Substitutions in a nanobody against a Soonwooa T9SS sorting domain

The target is a T9SS type A sorting domain-containing protein from Soonwooa sp.: MGESTTIYPNPAKSDFNIKLADDGKYSVKIYDMTGREVKNLGEVKSNSKNINVPINLNAGKYLVNITKDGVSFTKDLLVK

The starting binder is a nanobody, numbered sequentially along its chain: EVQLVESGGGLVQAGGSLRLSCVASGIDISNHLVAWYRQPPGNERDWVATIYKGETYYADSVKGRFTVSRDNAKNTLYLQMNSLEPEDTATYYCWDLLYDIWGQGTLVTVSS

Predicted structure:
């Protein structure tokens, strides 16, 4: 499930998209490298296997934590 | 069951060194973001250091004195603390971001 999930563009500037294997309800959170939560979309519903995530983050490396039905996985995000 | 267990804390004089360990069981932490935090007496929990894949990050207050590392074969996170100061006195916790779990903590007391 997580293997088929991708994010783009990466690096991102003002937003990015999560391409998913299936439509559904997801929880999406973004963390910086200290483990501090910097964005929490809460529970969101995908549209055409996609979730758009607006960001206002300093340049750097982040982790995007994506959860569906109690199963979590992460994707690396670079922000420029 | 999934748990993190810290050890290696104790009483040490200023200028001394300690090595903390955090052993993970029930999960493999090899590719996770795992961090050390500390809670000084009467204060909130503060970030100390992070390891993620081969990258390490440190709070300014410990940079150059502390080193975080990981032994994937032992599923264990380490914190080498050198040149300890009384201000380093705290309960030290490890944390795994993916599972959002904390250890029970290990107390470090640095005497002047």
């Amino acid at each position: 499930m997580g293997e088929s999930t991708t994010i783009y563009p990466n690096p991102a500037k003002s937003d990015f998209n999560i391409k998913l294997a299936d439509d559904g309800k997801y929880s999406v959170k973004i963390y910086d490298m200290t483990g501090r939560e910097v964005k929490n979309l809460g529970e969101v519903k995908s549209n055409s296997k996609n979730i758009n995530v607006p960001i206002n983050l300093n340049a750097g490396k982040y982790l995007v934590n994506i959860t569906k039905d109690g199963v979590s996985f992460t994707k690396d995000l670079l922000v420029k | 069951e999934v748990q993190l267990v810290e050890s290696g804390g104790g009483l040490v004089q200023a200028g001394g060194s300690l090595r903390l360990s955090c052993v993970a069981s029930g999960i493999d932490i090899s590719n996770h973001l795992v961090a050390w935090y500390r809670q000084p007496p009467g204060n909130e929990r503060d970030w100390v250091a992070t390891i993620y894949k081969g990258e390490t990050y440190y709070a300014d207050s410990v940079k150059g004195r502390f080193t975080v590392s990981r032994d994937n074969a032992k599923n264990t996170l380490y914190l080498q603390m050198n040149s300890l100061e009384p201000e380093d006195t705290a309960t030290y916790y490890c944390w795994d971001l993916l599972y959002d779990i904390w250890g029970q903590g290990t107390l470090v007391t640095v005497s002047s």

All structures and effects described here are computed, and none comes from experiment.

We begin with T50S/D100K. Binder T50, in CDR2, packs on target M33 and hydrogen-bonds to its backbone, while D100, in CDR3, has no steady contact. The way I see it, the pair is a large predicted gain for binding, and this mutant becomes the parent sequence. S50 keeps the hydrogen bond but gives up the packing, and K100 both packs on and hydrogen-bonds to target Y31. The long lysine plausibly reaches a ring that aspartate cannot, although this mutant does not separate the two substitutions.

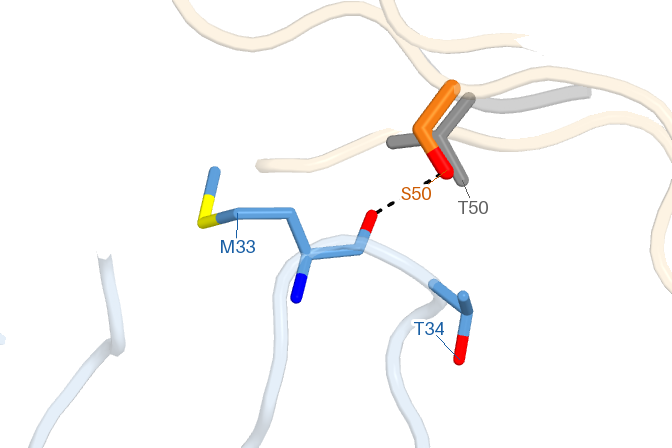
T50S beside target M33 and T34, with the old side chain gray, the new one orange and target residues blue. Each close-up shows one of several predicted models, with close polar atoms joined by dashes; the text follows the consensus of the predictions, so the two can differ.

Y52W/Y57R changes two CDR2 tyrosines. Y52 lies against target M33, K61, L63 and D76 and hydrogen-bonds to D76, and Y57 rests on M33. This pair is predicted to strongly disfavor binding. W52 keeps the hydrogen bond but trades its packing on target K61 and D76 for T74, R57 still touches M33, and binder K100 stops packing on target Y31. The bulkier indole may shift how the binder sits, or arginine may cover methionine poorly.

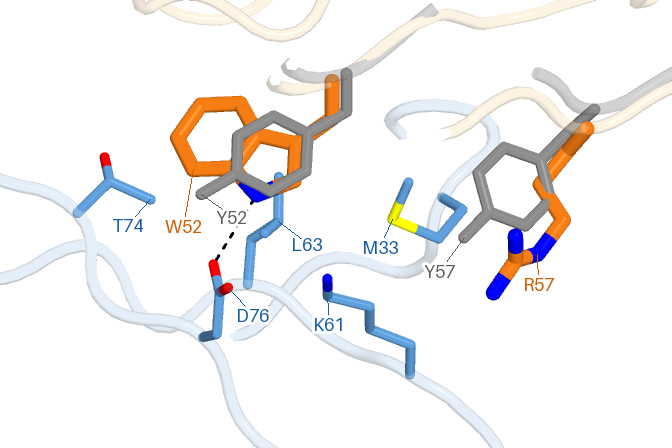
Y52W/Y57R with target M33, K61, L63, T74 and D76.

Y52T/Y57K replaces the same tyrosines, which both touch target M33. This mutant is predicted to show much weaker binding than the parent sequence. No reliable bound arrangement emerges, so there are no new contacts to read. Removing both rings probably strips away much of the cover for target M33 and L63.

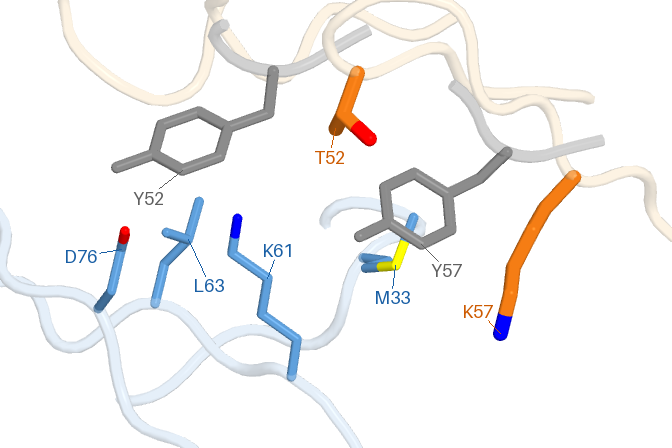
Y52T/Y57K with target M33, K61, L63 and D76.

S50T/G54E/K100D restores two starting residues and changes CDR2 G54, which has no steady contact. S50 bonds to the backbone of target M33, and K100 engages target Y31. With these substitutions, predicted binding gets worse. T50 regains its packing on M33, but neither E54 nor D100 holds on to the target. Losing the lysine contact is a likely cause, though glutamate could also strain a loop that had a flexible glycine.

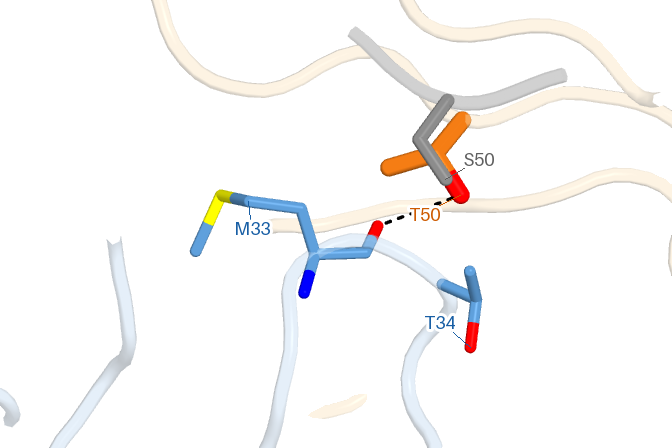
S50T beside target M33 and T34.

Next is E55S/Y57F, in CDR2. E55 packs against target K61 and forms a salt bridge with it, and Y57 lies on target M33. I read the result as a predicted loss for binding. F57 still lies on M33, whereas S55 has no lasting contact. The missing charge pair is the simplest explanation, but a role for the tyrosine hydroxyl is not excluded.

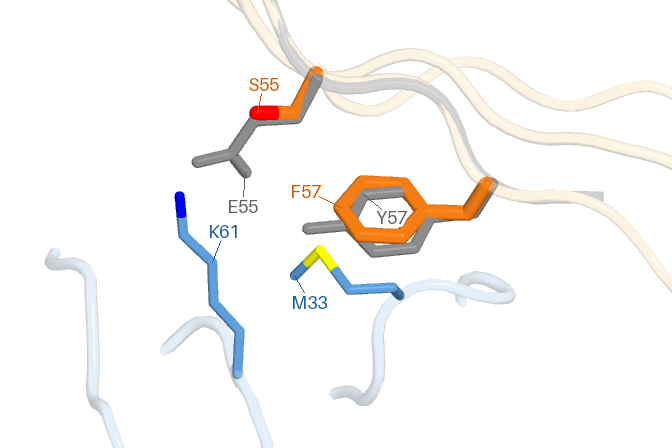
E55S/Y57F with target M33 and K61.

Y52F/L97I removes the hydroxyl from the tyrosine that bonds to target D76 and alters CDR3 L97, which sits against target Y31 and G35. The combination is computed to disfavor binding heavily. F52 still touches target M33, L63 and D76, but the hydrogen bond and the K61 contact are gone. I97 keeps the leucine's partners, while binder K100 no longer packs on Y31. A carboxylate beside a ring that offers no hydrogen-bond donor is a plausible cost.

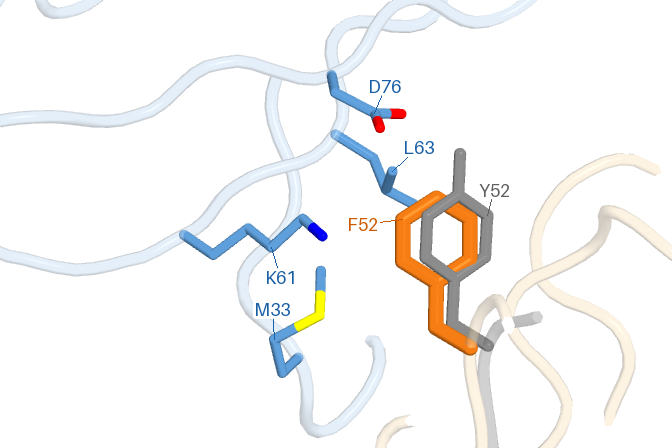
Y52F with target M33, K61, L63 and D76.

S50N/Y52F changes the CDR2 residues that hydrogen-bond to the target M33 backbone and to target D76. The mutant is expected to show far weaker binding than the parent sequence. The model cannot place this binder with confidence. Phenylalanine again lacks the hydroxyl, and asparagine may be too large for the space serine occupies.

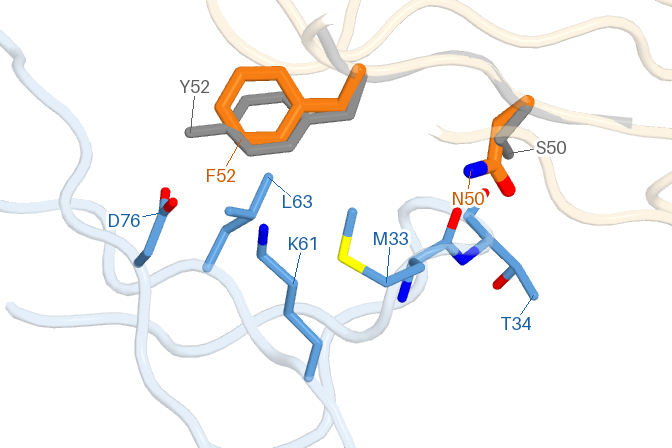
S50N/Y52F superimposed on the parent pose, with target M33, T34, K61, L63 and D76.

In H32D/L97T, CDR1 H32 has no steady contact to begin with, and L97 lies against target Y31 and G35. Here modelled binding gets better, and the mutant becomes the parent sequence. D32 stays off the target, and T97 keeps the same partners. Elsewhere, binder W95 gains a hydrogen bond to the target G35 backbone, L33 reaches target G35 and L98 reaches target N65, while Y52 leaves target M33 and K100 loses its hydrogen bond to Y31. The smaller threonine may let CDR3 settle closer, though H32D could contribute indirectly.

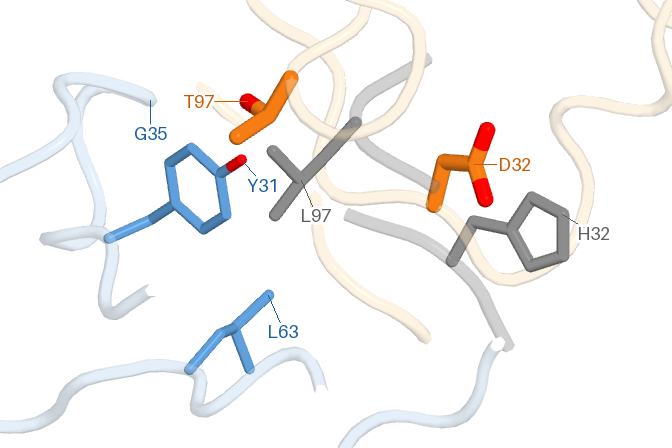
H32D/L97T with target Y31, G35 and L63.

N31K/S50T pairs a change at CDR1 N31, which has no steady contact, with one at the serine bonded to the target M33 backbone. As I see it, this is a non-event for predicted binding, and the parent sequence stays. K31 makes no contact, and T50 keeps the bond while adding packing on M33. Binder Y52 returns to M33 and K53 forms a salt bridge with target D76, but L33 leaves target G35. These shifts may simply offset each other.

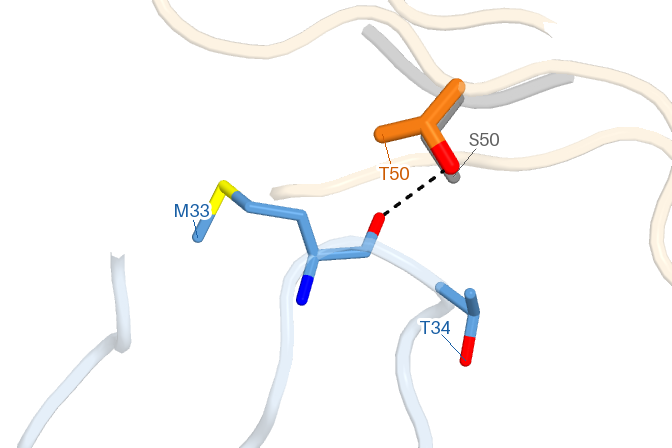
S50T next to target M33 and T34.

N31K/S50T/T56R repeats that pair and adds a substitution at CDR2 T56, which has no steady contact either. The set has a neutral influence on computed binding and is not kept. R56 finds no partner, and the other contacts shift just as in the previous mutant. Comparing the two suggests that T56R does little in this setting.

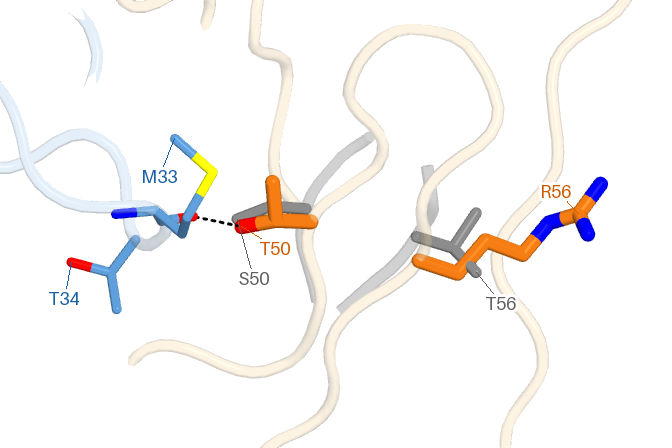
S50T/T56R with target M33 and T34.

T97I/L98I acts on CDR3, where T97 touches target Y31 and G35, and L98 touches target Y31 and N65. The mutant is predicted to bind more weakly than the parent sequence. I97 keeps its partners, but I98 leaves Y31 and only grazes target N65 and T74. Binder K100 swaps packing on Y31 for a hydrogen bond, Y52 regains target M33 and L33 loses G35. Isoleucine branches closer to the backbone than leucine, which may spoil the fit at 98.

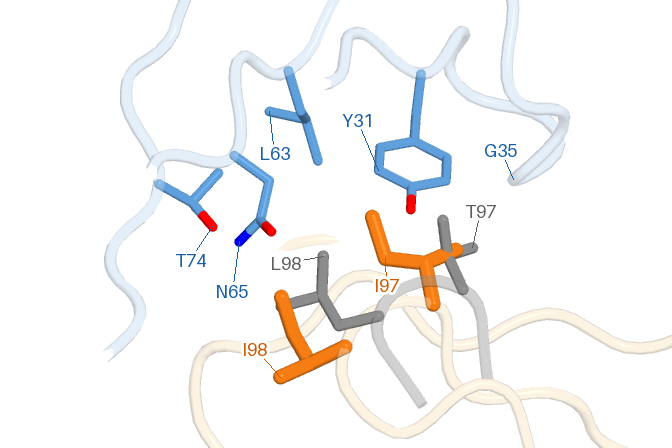
T97I/L98I with target Y31, G35, L63, N65 and T74.

L33I/Y52I/T97D involves all three loops. CDR1 L33 touches target M33, G35 and L63, Y52 touches target L63 and bonds to D76, and T97 touches target Y31 and G35. When these change together, predicted binding gets much worse. No dependable complex is found. Losing the tyrosine, reshaping the leucine and putting a charge against a ring could each be responsible.

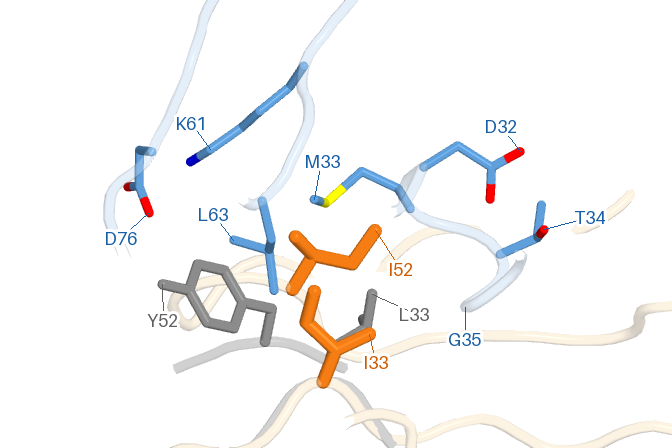
L33I/Y52I superimposed on the parent pose, with target M33, G35, L63 and D76 among the residues drawn.

Now take Y52N/L98Y/K100I. Y52 bonds to target D76, and L98 lies on target Y31 and N65. K100 packs on Y31 and forms a salt bridge with target E37, though it also sits near the like charge of target K29. I count this as a large predicted loss for binding. The binder's placement becomes uncertain. Asparagine probably lacks the tyrosine's reach, isoleucine cannot pair with E37, and Y98 may crowd its neighbors.

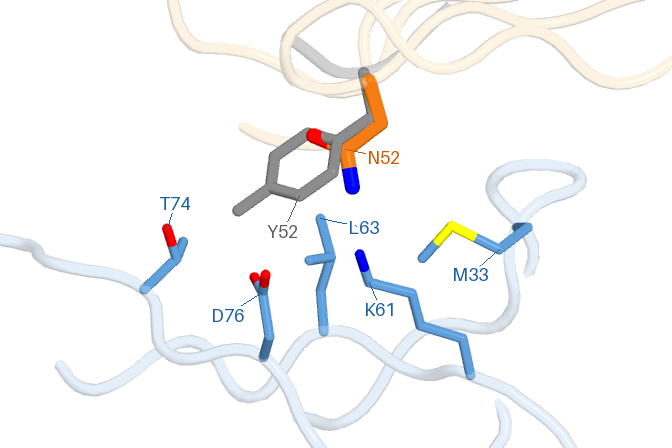
Y52N superimposed on the parent pose, with target M33, K61, L63, T74 and D76.

L33I/Y57T alters two binder residues that touch target M33, with L33 also reaching target G35 and L63. The pair sharply disfavors binding in the prediction. Again there is no trustworthy bound structure. Both new side chains are beta-branched and may fail to enclose the methionine as leucine and an aromatic ring do.

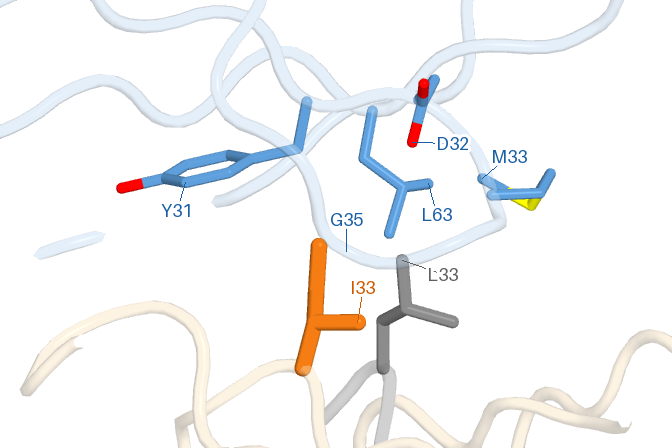
L33I with target Y31, D32, M33, G35 and L63.

D28I/N31K/T56R changes two CDR1 residues and one in CDR2, none in steady contact with the target. This mutant is predicted to bind more strongly than the parent sequence, and it takes over that role. The new side chains make no steady contact either. Binder Y52 gains packing on target M33 and K61, and K53 pairs with target D76, while L33 leaves target L63. The contacts do not fully explain the result, since that salt bridge also appeared in the neutral N31K mutants. D28I may help indirectly, but it is never tested alone.

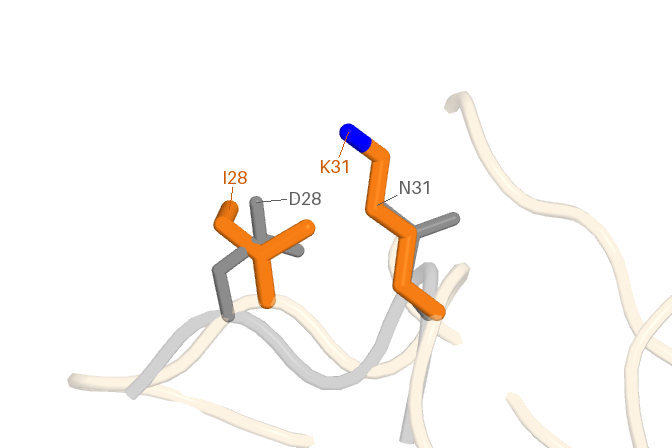
D28I/N31K, with no target residue close enough to be drawn.

For Y52Q/T97I, recall that Y52 now touches target M33, K61, L63 and D76 and bonds to D76, while T97 touches target Y31 and G35. With this pair, computed binding gets far worse. Q52 bonds to K61 instead and packs only on L63, and I97 keeps its partners. Binder L33 regains L63, but W95 loses its bond to G35 and L98 leaves Y31 and L63. Glutamine apparently cannot replace the broad ring, and I97 may also unsettle CDR3.

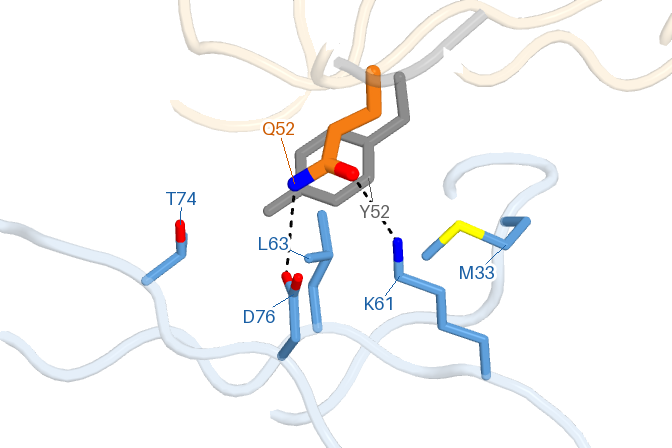
Y52Q with target M33, K61, L63, T74 and D76.

I29L/S50T changes CDR1 I29, which has no steady contact, and the serine bonded to the target M33 backbone. To my eye it is a non-event for modelled binding, so the parent sequence stands. L29 stays off the target, and T50 keeps the bond and packs on M33. Binder L33 regains target L63 as L98 loses target Y31. Serine and threonine seem about equally acceptable at 50, which points to D100K as the likelier source of the first mutant's gain.

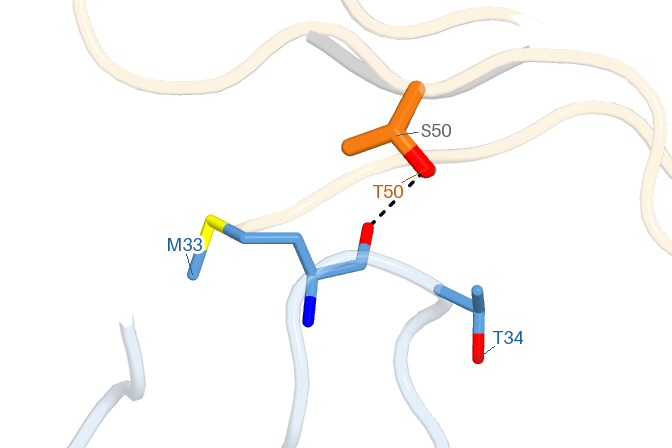
S50T alongside target M33 and T34.

S50L/K53Y/K100F replaces three polar residues. S50 bonds to the target M33 backbone, CDR2 K53 pairs with target D76, and K100 packs on target Y31 and pairs with E37. Together the substitutions strongly disfavor predicted binding. The model settles on no convincing complex. The new side chains cannot form those salt bridges, and leucine has no hydroxyl and may be too bulky at 50.

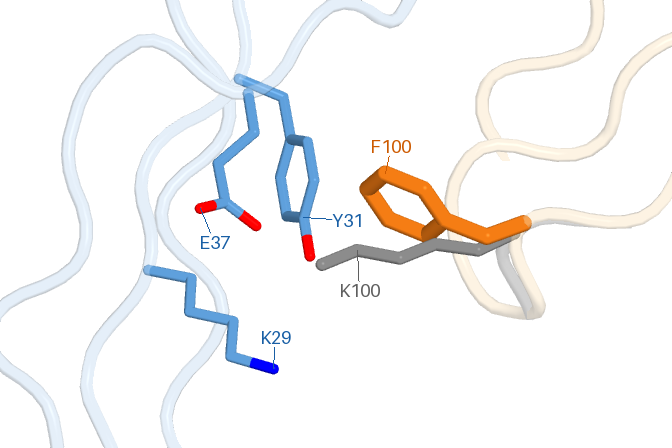
K100F superimposed on the parent pose, with target K29, Y31 and E37.

L33I/S50T/Y57F makes conservative changes around target M33, where L33 and Y57 pack and S50 bonds to the backbone. The mutant is expected to bind far more weakly than the parent sequence. Its position on the target is unresolved. S50T appeared in neutral mutants and Y57F in one that kept a defined interface, so suspicion falls on L33I. Every mutant carrying it lacks a reliable pose, although it never appears alone.

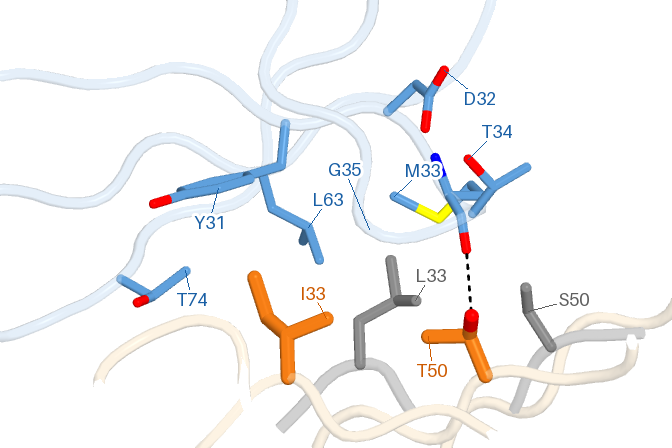
L33I/S50T with target M33, T34, G35 and L63 among the residues drawn.

The best design overall carries D28I/N31K/H32D/T50S/T56R/L97T/D100K. It has a confidently modelled interface and is predicted to bind far better than the starting nanobody.

Its sequence is: EVQLVESGGGLVQAGGSLRLSCVASGIIISKDLVAWYRQPPGNERDWVASIYKGERYYADSVKGRFTVSRDNAKNTLYLQMNSLEPEDTATYYCWDTLYKIWGQGTLVTVSS

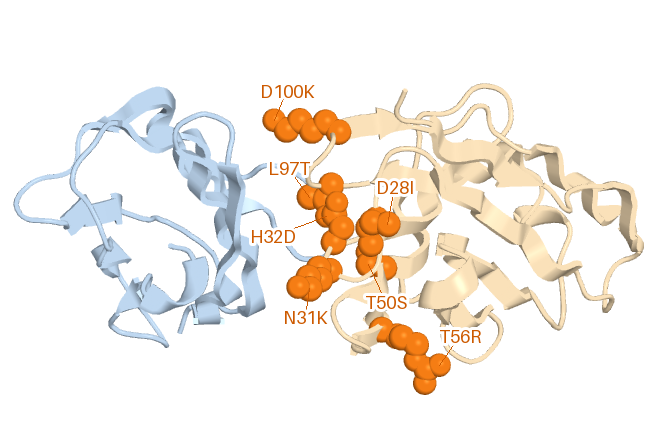
The whole final complex, with the target pale blue, the binder pale orange and the side chains that differ from the start as orange spheres.

The predictions favor a binder that wraps the target loop from M33 to G35. Around M33, they favor leucine at binder position 33, an aromatic ring at 57 and a small hydroxyl side chain at 50 for the backbone hydrogen bond. Binder W95 bonds to the target G35 backbone, and framework Y37 and W47 hold target T34, though these three are never varied.

On the neighboring strands, the predictions favor tyrosine at binder 52, with its ring on target L63 and its hydroxyl available to D76. Every mutant that replaces it is predicted to fare much worse, though each carries other substitutions too. Complementary charges line the site, with binder E55 against target K61, K53 against target D76 and K100 against target E37. That last lysine also lies on target Y31, where the best design adds threonine at 97 and leucine at 98.

The models argue against replacing Y52, putting isoleucine at 33, 97 or 98, going larger than threonine at 50, and removing the charge at 55 or 100. Because the substitutions come in groups, these are inferences from recurring patterns, and whether any of the designs really binds remains untested.